Biochemist: The target is a bacterial Pleckstrin homology domain-containing protein from Tenacibaculum: MYGNSQSKVKISDNKVIIFGMYGLELPISNIENIQLSDTIPEIITKTNGFNSGNVKKGYFDLKYFGESHLLINSGNPPYLIISAKNAKKVILNLENAKETKRLFNEIKKQLSL

The starting nanobody, numbered sequentially along its chain, is: QVQLQESGGGLVQAGGSLRLSCAASGRTFSLYSMGWFRQAPGKEREFVAAINLRTGITYDADSVKGRFAISRDNAKNTVYLQMNSLKPEDTAVYYCAALEGGGGYYGERPKEYWGQGTQVTVSS

A model of the two together, with the target as the first chain:
């Protein structure tokens, strides 16, 4: 049977789980800060992953941030920037701003608990 | 240490179907993710679909949602891309990719493996 389950991000088992080829699981207890930004620093180079139009997934060297894990699904700001202890920054957005802001609020709620 | 071989490409009329295969060989037990990308002439490579080899969870791009489906064999060393309702816009070289490592707490960079690509041409 050909089928698939479509969820780009899930919060489960005290983790932010980001699905896809370059996805990751990030324990909420290790998140030090999250913020929304209308921009990201300039991409200097792609280390590995793909960069196709507005979709950028994988590892990129960014001005100021250094190597960061990008999970960018659209050209629509804002971008959610996650800083975790001893880890690369994770920068992601979803299809539209409303979805990205919802995810930000969900993670922020988990961090306040 | 991992080799990927795509097959199943070819010429097909719009509305038709193709099934691509990607066979992984070598030290495949360390792979955690496999997927398909495509590149049309003059365009950047774009994501098509992926599968987590541990969980079987699949993910596809919005542009192919409902038309393409990724799957795998029981041994987890071959993945398939079933392509239905093909459109001329799906014309591209399709690449299989596999990731070893990565996805963990520190965002460790995975090792990438790429196939040679297989041409899919959809005529109007």
């Amino acid at each position: 049977m050909y089928g698939n389950s479509q969820s780009k991000v899930k919060i489960s088992d005290n983790k932010v789980i980001i699905f896809g080829m370059y996805g990751l699981e990030l324990p909420i207890s290790n998140i030090e800060n999250i913020q929304l930004s209308d921009t990201i620093p300039e991409i200097i180079t792609k280390t590995n992953g793909f960069n196709s139009g507005n979709v950028k997934k994988g590892y990129f060297d960014l001005k100021y941030f250094g190597e960061s894990h990008l999970l960018i699904n659209s050209g629509n700001p804002p971008y959610l920037i996650i800083s975790a202890k001893n880890a690369k920054k994770v920068i992601l957005n979803l299809e539209n701003a409303k979805e990205t802001k919802r995810l930000f609020n969900e993670i922020k709620k988990q961090l306040s608990l | 240490q991992v080799q990927l071989q795509e097959s199943g490409g070819g010429l097909v009329q719009a509305g038709g179907s193709l099934r691509l295969s990607c066979a992984a060989s070598g030290r495949t037990f360390s792979l955690y993710s496999m997927g398909w990308f495509r590149q049309a002439p003059g365009k950047e490579r774009e994501f098509v679909a992926a599968i987590n080899l541990r969980t079987g969870i699949t993910y596809d791009a919005d542009s192919v949602k409902g038309r393409f489906a990724i799957s795998r064999d029981n041994a987890k060393n071959t993945v398939y891309l079933q392509m239905n309702s093909l459109k001329p816009e799906d014309t591209a070289v399709y690449y299989c990719a596999a990731l070893e490592g990565g996805g963990g707490y520190y965002g460790e960079r995975p090792k990438e493996y790429w196939g040679q690509g297989t041409q899919v041409t959809v005529s109007s």

All structures and binding effects here are computed, not measured.

Could Ile57Ser with Lys111Pro strengthen binding? The binder's Ile57, in CDR2, rests against target Phe19, while Lys111 in CDR3 has no steady partner.

Structural biologist: No, predicted binding falls, and the variant has no reliable pose. Serine may be too small and polar to cover the aromatic ring, but the proline could also be responsible.

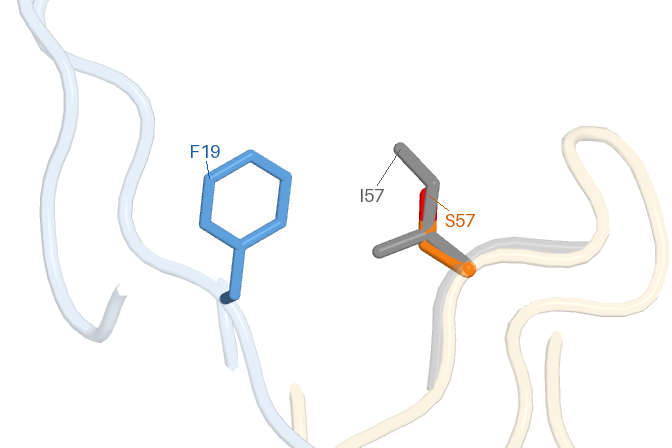
Ile57Ser near target Phe19, overlaid on the parent's pose, with the old side chain gray, the new one orange and target residues blue. These views use one predicted model apiece and draw its polar contacts as dashes; the text goes by what most predictions agree on, which may be fewer bonds.

Biochemist: Would I regret ordering Ser33Phe? That CDR1 serine only grazes target Met21.

Structural biologist: Probably; predicted binding gets worse. No dependable pose emerges, perhaps because there is too little room for a ring beside Met21.

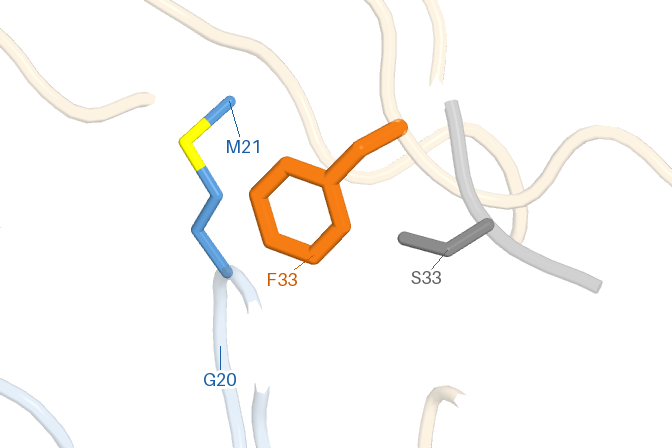
Ser33Phe beside target Gly20 and Met21.

Biochemist: Imagine the parent with Tyr32Leu and Tyr106Pro. Tyr32 in CDR1 brushes target Gly23, and Tyr106 in CDR3 brushes target Asn86 and Ala87. How would affinity compare?

Structural biologist: Lower, by prediction, with the placement uncertain. Such light contacts explain little, though proline might distort CDR3.

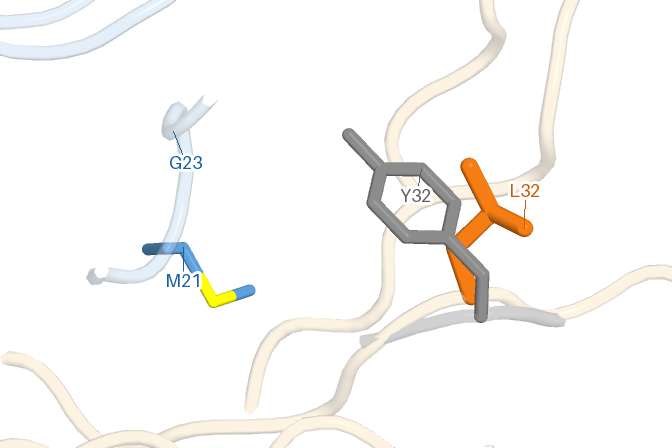
Tyr32Leu near target Met21 and Gly23, overlaid on the parent's pose.

Biochemist: Could Ala97Arg, Arg109Lys and Pro110Thr, all in CDR3, help? Ala97 skims target Met21. Arg109 lies against target Thr47, Asn48 and Tyr59 and forms a salt bridge with Glu67. Pro110 also touches that tyrosine, and its backbone hydrogen-bonds to Asn48.

Structural biologist: No, they are predicted to reduce binding, and the docking is unresolved. Crowding near Met21 or a looser loop could be responsible; I can't separate the three.

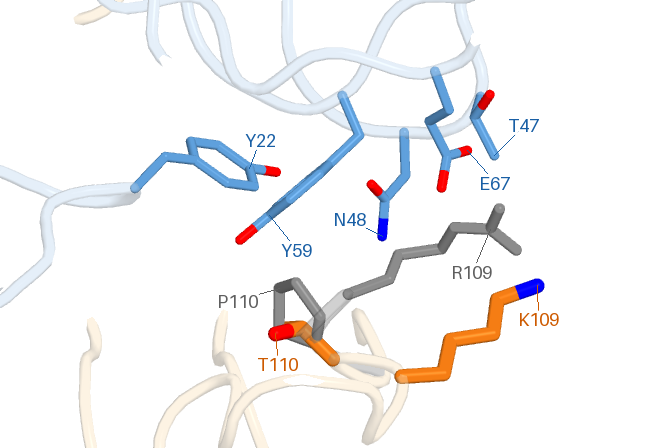
Arg109Lys and Pro110Thr near target Asn48, Tyr59 and Glu67, overlaid on the parent's pose.

Biochemist: Is Glu112Tyr an order I'd regret? This CDR3 glutamate touches target Tyr22 and Asn48, and hydrogen-bonds to Tyr22 and the Gly49 backbone.

Structural biologist: Probably; modelled binding weakens, with no trustworthy pose. A bulky phenol presumably can't reproduce the carboxylate's hydrogen bonds.

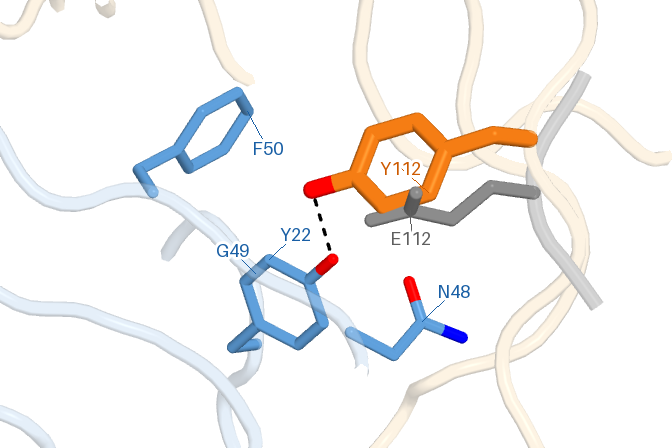
Glu112Tyr among target Tyr22, Asn48, Gly49 and Phe50.

Biochemist: Suppose only Ala97His differs from the parent, replacing the alanine that skims target Met21. What happens to affinity?

Structural biologist: It is predicted to drop, and the binder isn't placed convincingly. Together with the arginine variant, that suggests little space here.

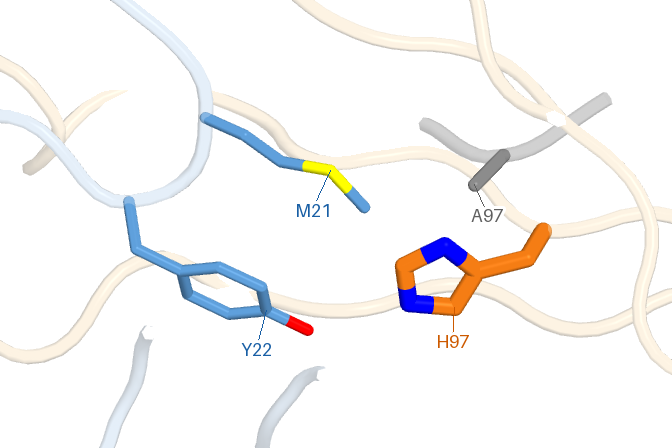
Ala97His near target Met21 and Tyr22.

Biochemist: Could Gly35Leu boost binding? This CDR1 glycine makes only slight contact with target Met21.

Structural biologist: No, it is predicted to weaken binding, again leaving the pose uncertain. Leucine may fill space that the methionine needs.

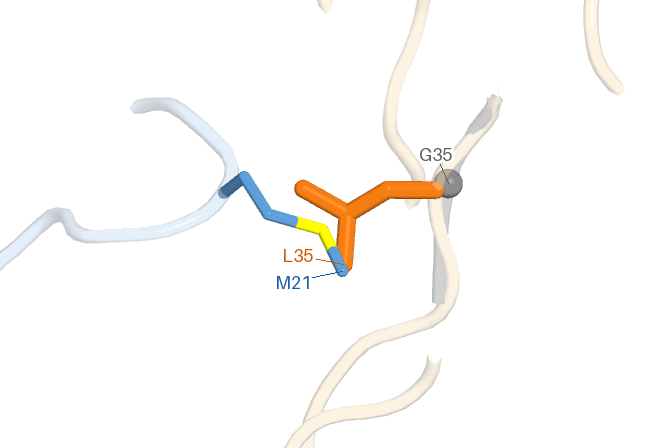
Gly35Leu near target Met21, overlaid on the parent's pose.

Biochemist: Would I regret Ser33Asn, back at the serine grazing target Met21?

Structural biologist: No, predicted binding improves greatly, and this becomes the parent. Asn33 nestles against Met21 and hydrogen-bonds to its backbone. The pose shifts: binder Tyr106 gains target Asn30 and Ala87, while binder Tyr105 leaves Pro27 and Asn30. A compact amide seems to reach the backbone without phenylalanine's bulk.

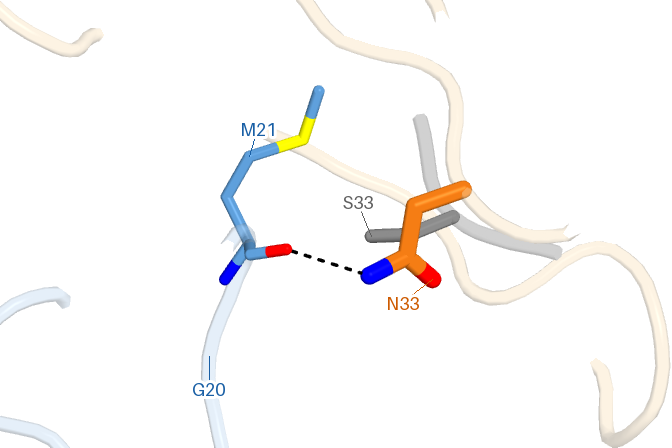
Ser33Asn beside target Gly20 and Met21.

Biochemist: Picture that parent with Gly104Pro and Glu112Ser. Gly104 in CDR3 shares a backbone hydrogen bond with target Glu25, and Glu112 bonds to target Tyr22 and Gly49. How does affinity compare?

Structural biologist: It is predicted to be much lower. Pro104 has no steady contact, and Ser112 bonds only to target Asn48. Proline lacks a backbone NH and serine has little reach, so either may contribute.

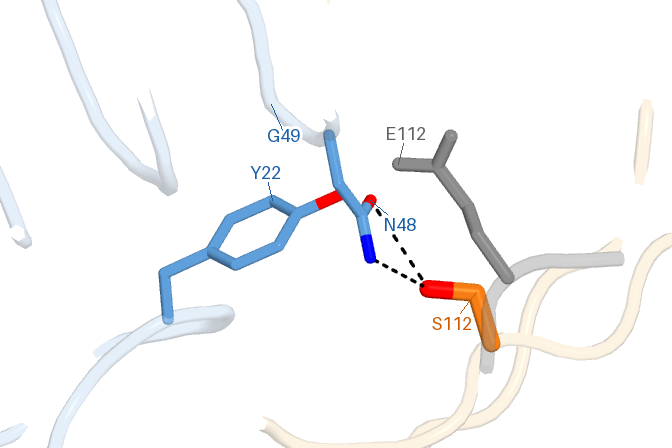
Glu112Ser near target Tyr22, Asn48 and Gly49.

Biochemist: Could Asn33Ala, Tyr105Phe and Gly107Arg tighten binding? Asn33 holds the target's Met21 backbone. In CDR3, Tyr105 brushes target Glu25, and Gly107 brushes Asn86, Ala87 and Lys88.

Structural biologist: No, predicted binding falls sharply, without a credible pose. Alanine can't make the amide's hydrogen bond, and arginine might repel Lys88, but neither effect is isolated.

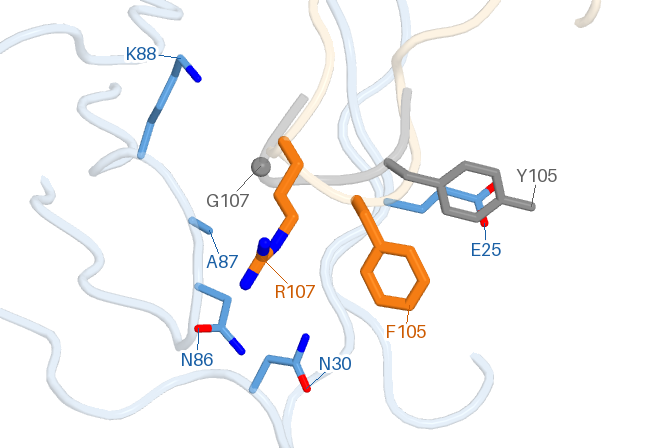
Tyr105Phe and Gly107Arg near target Glu25, Asn30, Asn86 and Lys88.

Biochemist: Would I regret Tyr59Ile, Gly102Pro and Gly107Ser? The binder's Tyr59, in CDR2, lies on target Phe19 and Gly20. Gly102 in CDR3 has no steady partner, and Gly107 skims target Asn86 through Lys88.

Structural biologist: No, predicted binding improves, and all three carry forward. Ile59 keeps the tyrosine's partners and adds target Gln6, Ser7 and Lys8. Pro102 meets target Leu24 and Glu25, and the Ser107 backbone bonds to Asn86 and Lys88, although binder Tyr106 loses its contacts with Asn30 and Ala87. Closer packing and a less flexible CDR3 could both help.

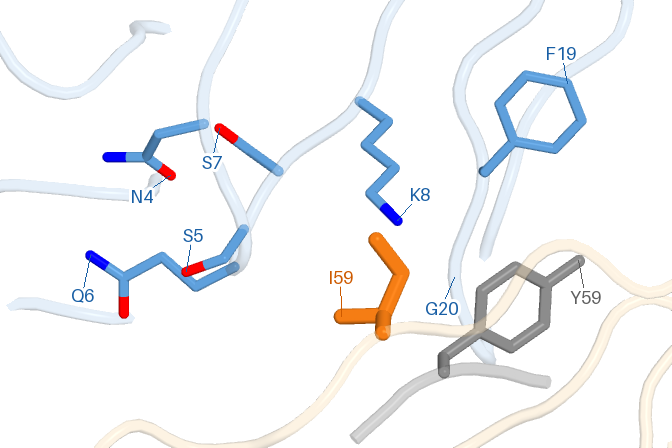
Tyr59Ile beside target Gln6, Ser7, Lys8, Phe19 and Gly20.

Biochemist: Imagine adding just Arg109Pro. The arginine lies along target Thr47, Asn48 and Tyr59, with a hydrogen bond to Asn48 and a salt bridge to Glu67. Where does affinity go?

Structural biologist: Down, in the prediction. Pro109 keeps only target Tyr59. Having no polar side chain, it probably offers nothing in exchange for the lost bonds.

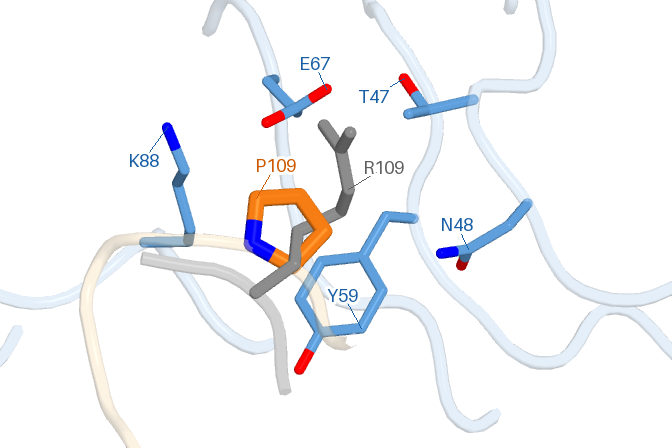
Arg109Pro near target Thr47, Asn48, Tyr59 and Glu67.

Biochemist: Could Thr55Val with Arg109Asn boost binding? Thr55 in CDR2 just reaches target Phe19, and Arg109 has those same partners, Glu67 included.

Structural biologist: Yes, modelled binding improves, and this is the new parent. Val55 presses on Phe19, trading a hydroxyl for a methyl better suited to the ring. Asn109 touches target Tyr59 and hydrogen-bonds to Lys88. Either could account for the gain, but the salt bridge appears dispensable.

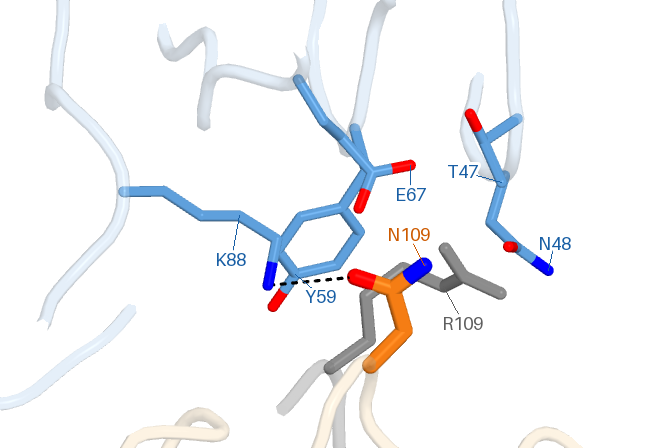
Arg109Asn near target Asn48, Tyr59, Glu67 and Lys88.

Biochemist: Would I regret Asn33Ser, Val55Leu and Ile59Leu? Asn33 now bonds to the backbones of target Gly20 and Met21. Val55 touches target Phe19, and Ile59 spans Gln6 through Lys8, Phe19 and Gly20.

Structural biologist: Probably; predicted binding is far worse. Both leucines keep the same partners, and Ser33 still bonds to Met21 but loses Gly20. Given the earlier asparagine result, I suspect that reversal, though altered leucine packing may matter too.

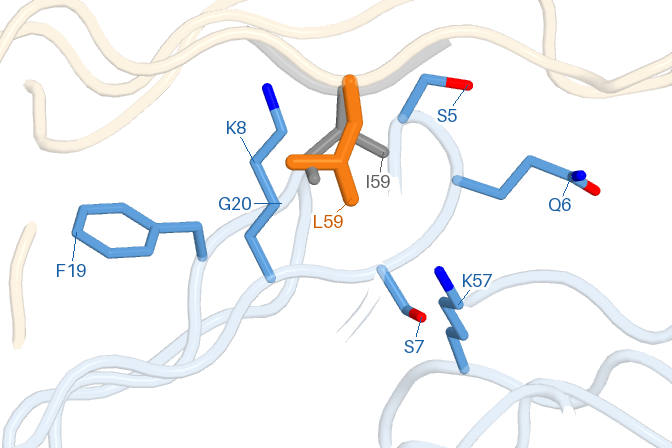
Ile59Leu beside target Gln6, Ser7, Lys8, Phe19 and Gly20.

Biochemist: Suppose CDR2 carries Asn52Ser, Ile57Thr and Ile59Pro. All three parent residues touch target Phe19, and Ile59 also reaches Gln6 through Lys8 and Gly20. How would affinity compare?

Structural biologist: Much lower, as modelled, with no reliable pose. Together they may uncover Phe19, and proline could disrupt the binder's strand.

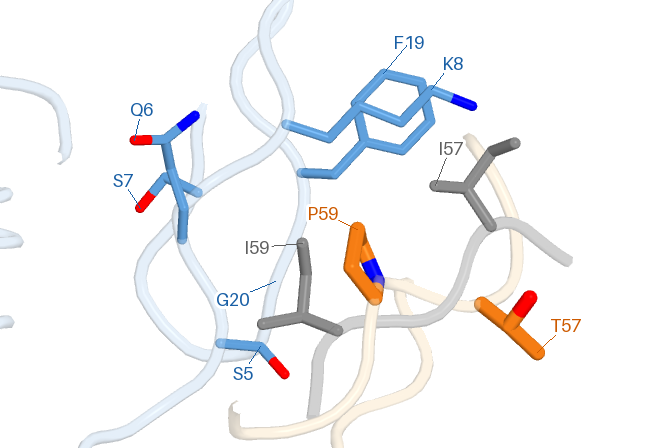
Ile59Pro and Ile57Thr near target Gln6, Lys8, Phe19 and Gly20.

Biochemist: Could Tyr32Ile, Thr58Val and Glu112Thr help? Tyr32 now hydrogen-bonds to target Glu25, the Thr58 backbone in CDR2 to target Lys8, and Glu112 to target Tyr22 and Asn48.

Structural biologist: No, they are expected to reduce binding. Val58 preserves the backbone bond, but Ile32 only brushes target Gly23, and Thr112 holds Asn48 alone. The lost bonds to Glu25 and Tyr22 are plausible causes.

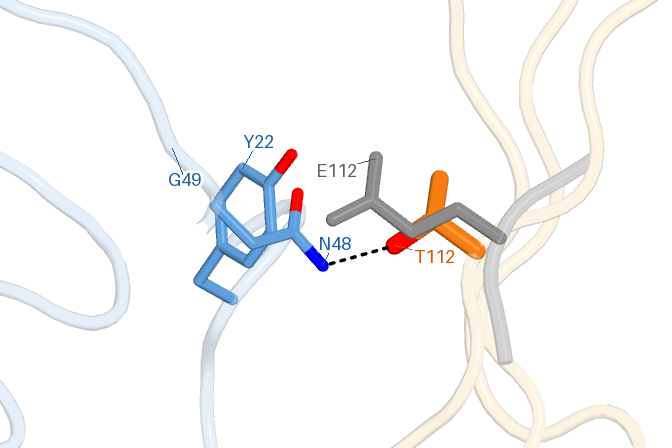
Glu112Thr near target Tyr22, Asn48 and Gly49.

Biochemist: Would I regret Ile57Val with Tyr105Asn? Ile57 rests on target Phe19, and Tyr105 now grazes target Asn86.

Structural biologist: Probably; predicted binding drops steeply. Both keep their partners, so their own contacts don't explain it. However, the pose shifts, separating binder Thr58 from target Lys8 and binder Ile59 from Gln6 and Ser7.

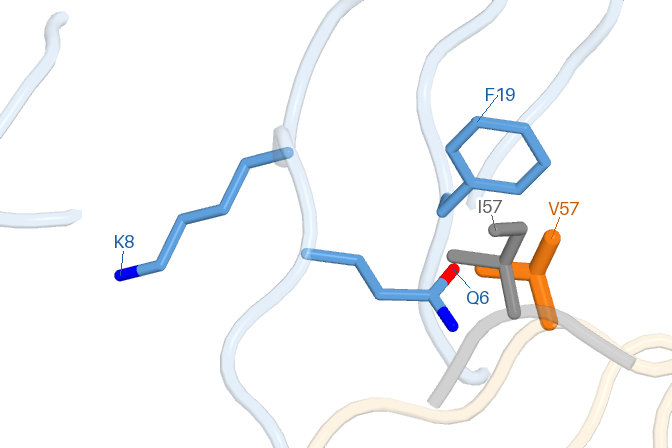
Ile57Val near target Gln6, Lys8 and Phe19.

Biochemist: Imagine Ile57Tyr alone at that contact with target Phe19. How does affinity compare?

Structural biologist: It is predicted to be far lower. Tyr57 touches both Phe19 and Lys8, but binder Thr58 loses its backbone bond to Lys8. The larger ring may displace that lysine, so an added contact need not help.

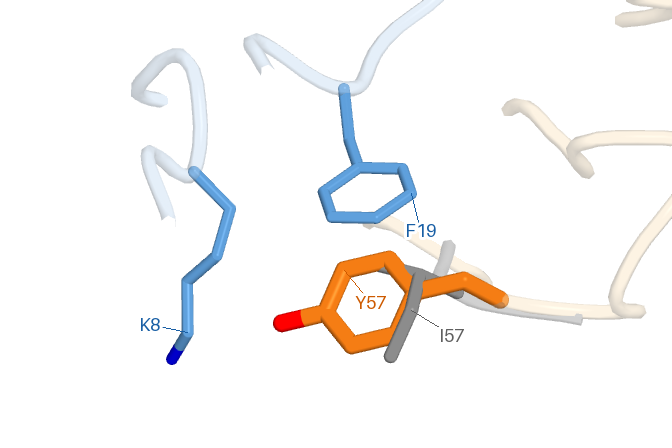
Ile57Tyr beside target Lys8 and Phe19.

Biochemist: Could Glu112Val strengthen binding? The glutamate both touches and hydrogen-bonds to target Tyr22 and Asn48.

Structural biologist: No, computed binding weakens. Val112 hardly reaches either, and its side chain can't hydrogen-bond. As with the other replacements here, glutamate's combination of reach and polarity seems to be missing.

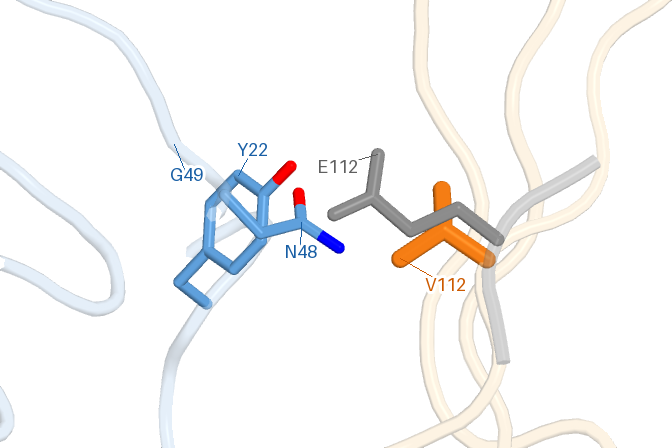
Glu112Val near target Tyr22, Asn48 and Gly49.

Biochemist: Which design comes out best overall?

Structural biologist: The parent carrying Ser33Asn, Thr55Val, Tyr59Ile, Gly102Pro, Gly107Ser and Arg109Asn. Its predicted binding is far better than the starting design's, and its interface is modelled with confidence. Its sequence is: QVQLQESGGGLVQAGGSLRLSCAASGRTFSLYNMGWFRQAPGKEREFVAAINLRVGITIDADSVKGRFAISRDNAKNTVYLQMNSLKPEDTAVYYCAALEGPGGYYSENPKEYWGQGTQVTVSS

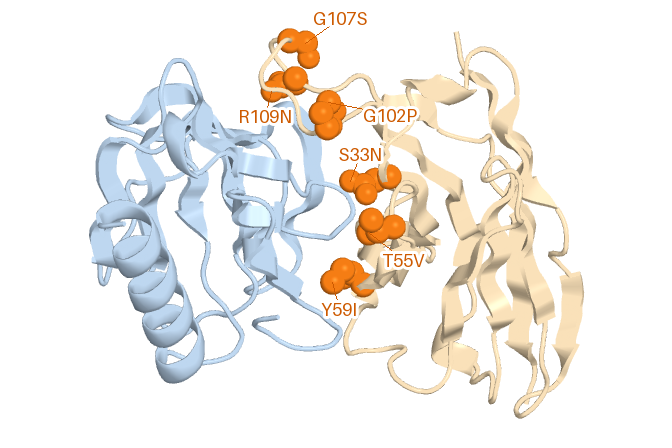
The whole final complex, with the target pale blue, the binder pale orange and side chains that differ from the start as orange spheres.

Biochemist: What does this target want from a binder?

Structural biologist: The predictions favor a close fit around target Phe19 through Tyr22. Met21 sits among binder Phe37, Phe47, Ala50 and Leu99, with the two phenylalanines also covering target Phe50. Binder Asn33 bonds to the Gly20 and Met21 backbones and is the only replacement predicted to help on its own. Nearby, Gly35 and Ala97 seem best left small.

Target Phe19 favors the branched aliphatic side chains of binder Val55, Ile57 and Ile59, alongside Asn52. Binder Thr58, Asp60 and Asp62 add backbone hydrogen bonds to target Lys8, Ser5 and Gln6.

The polar contacts favor binder Glu112 for target Tyr22 and Asn48, and binder Tyr32 for target Glu25. Binder Asn109 reaches target Lys88 and, with Pro110, lies against target Tyr59, though its benefit is never separated from Val55's.

The predictions argue against bulky residues at binder positions 33, 35 and 97, a ring at 57, proline at 109, and giving up the glutamate at 112.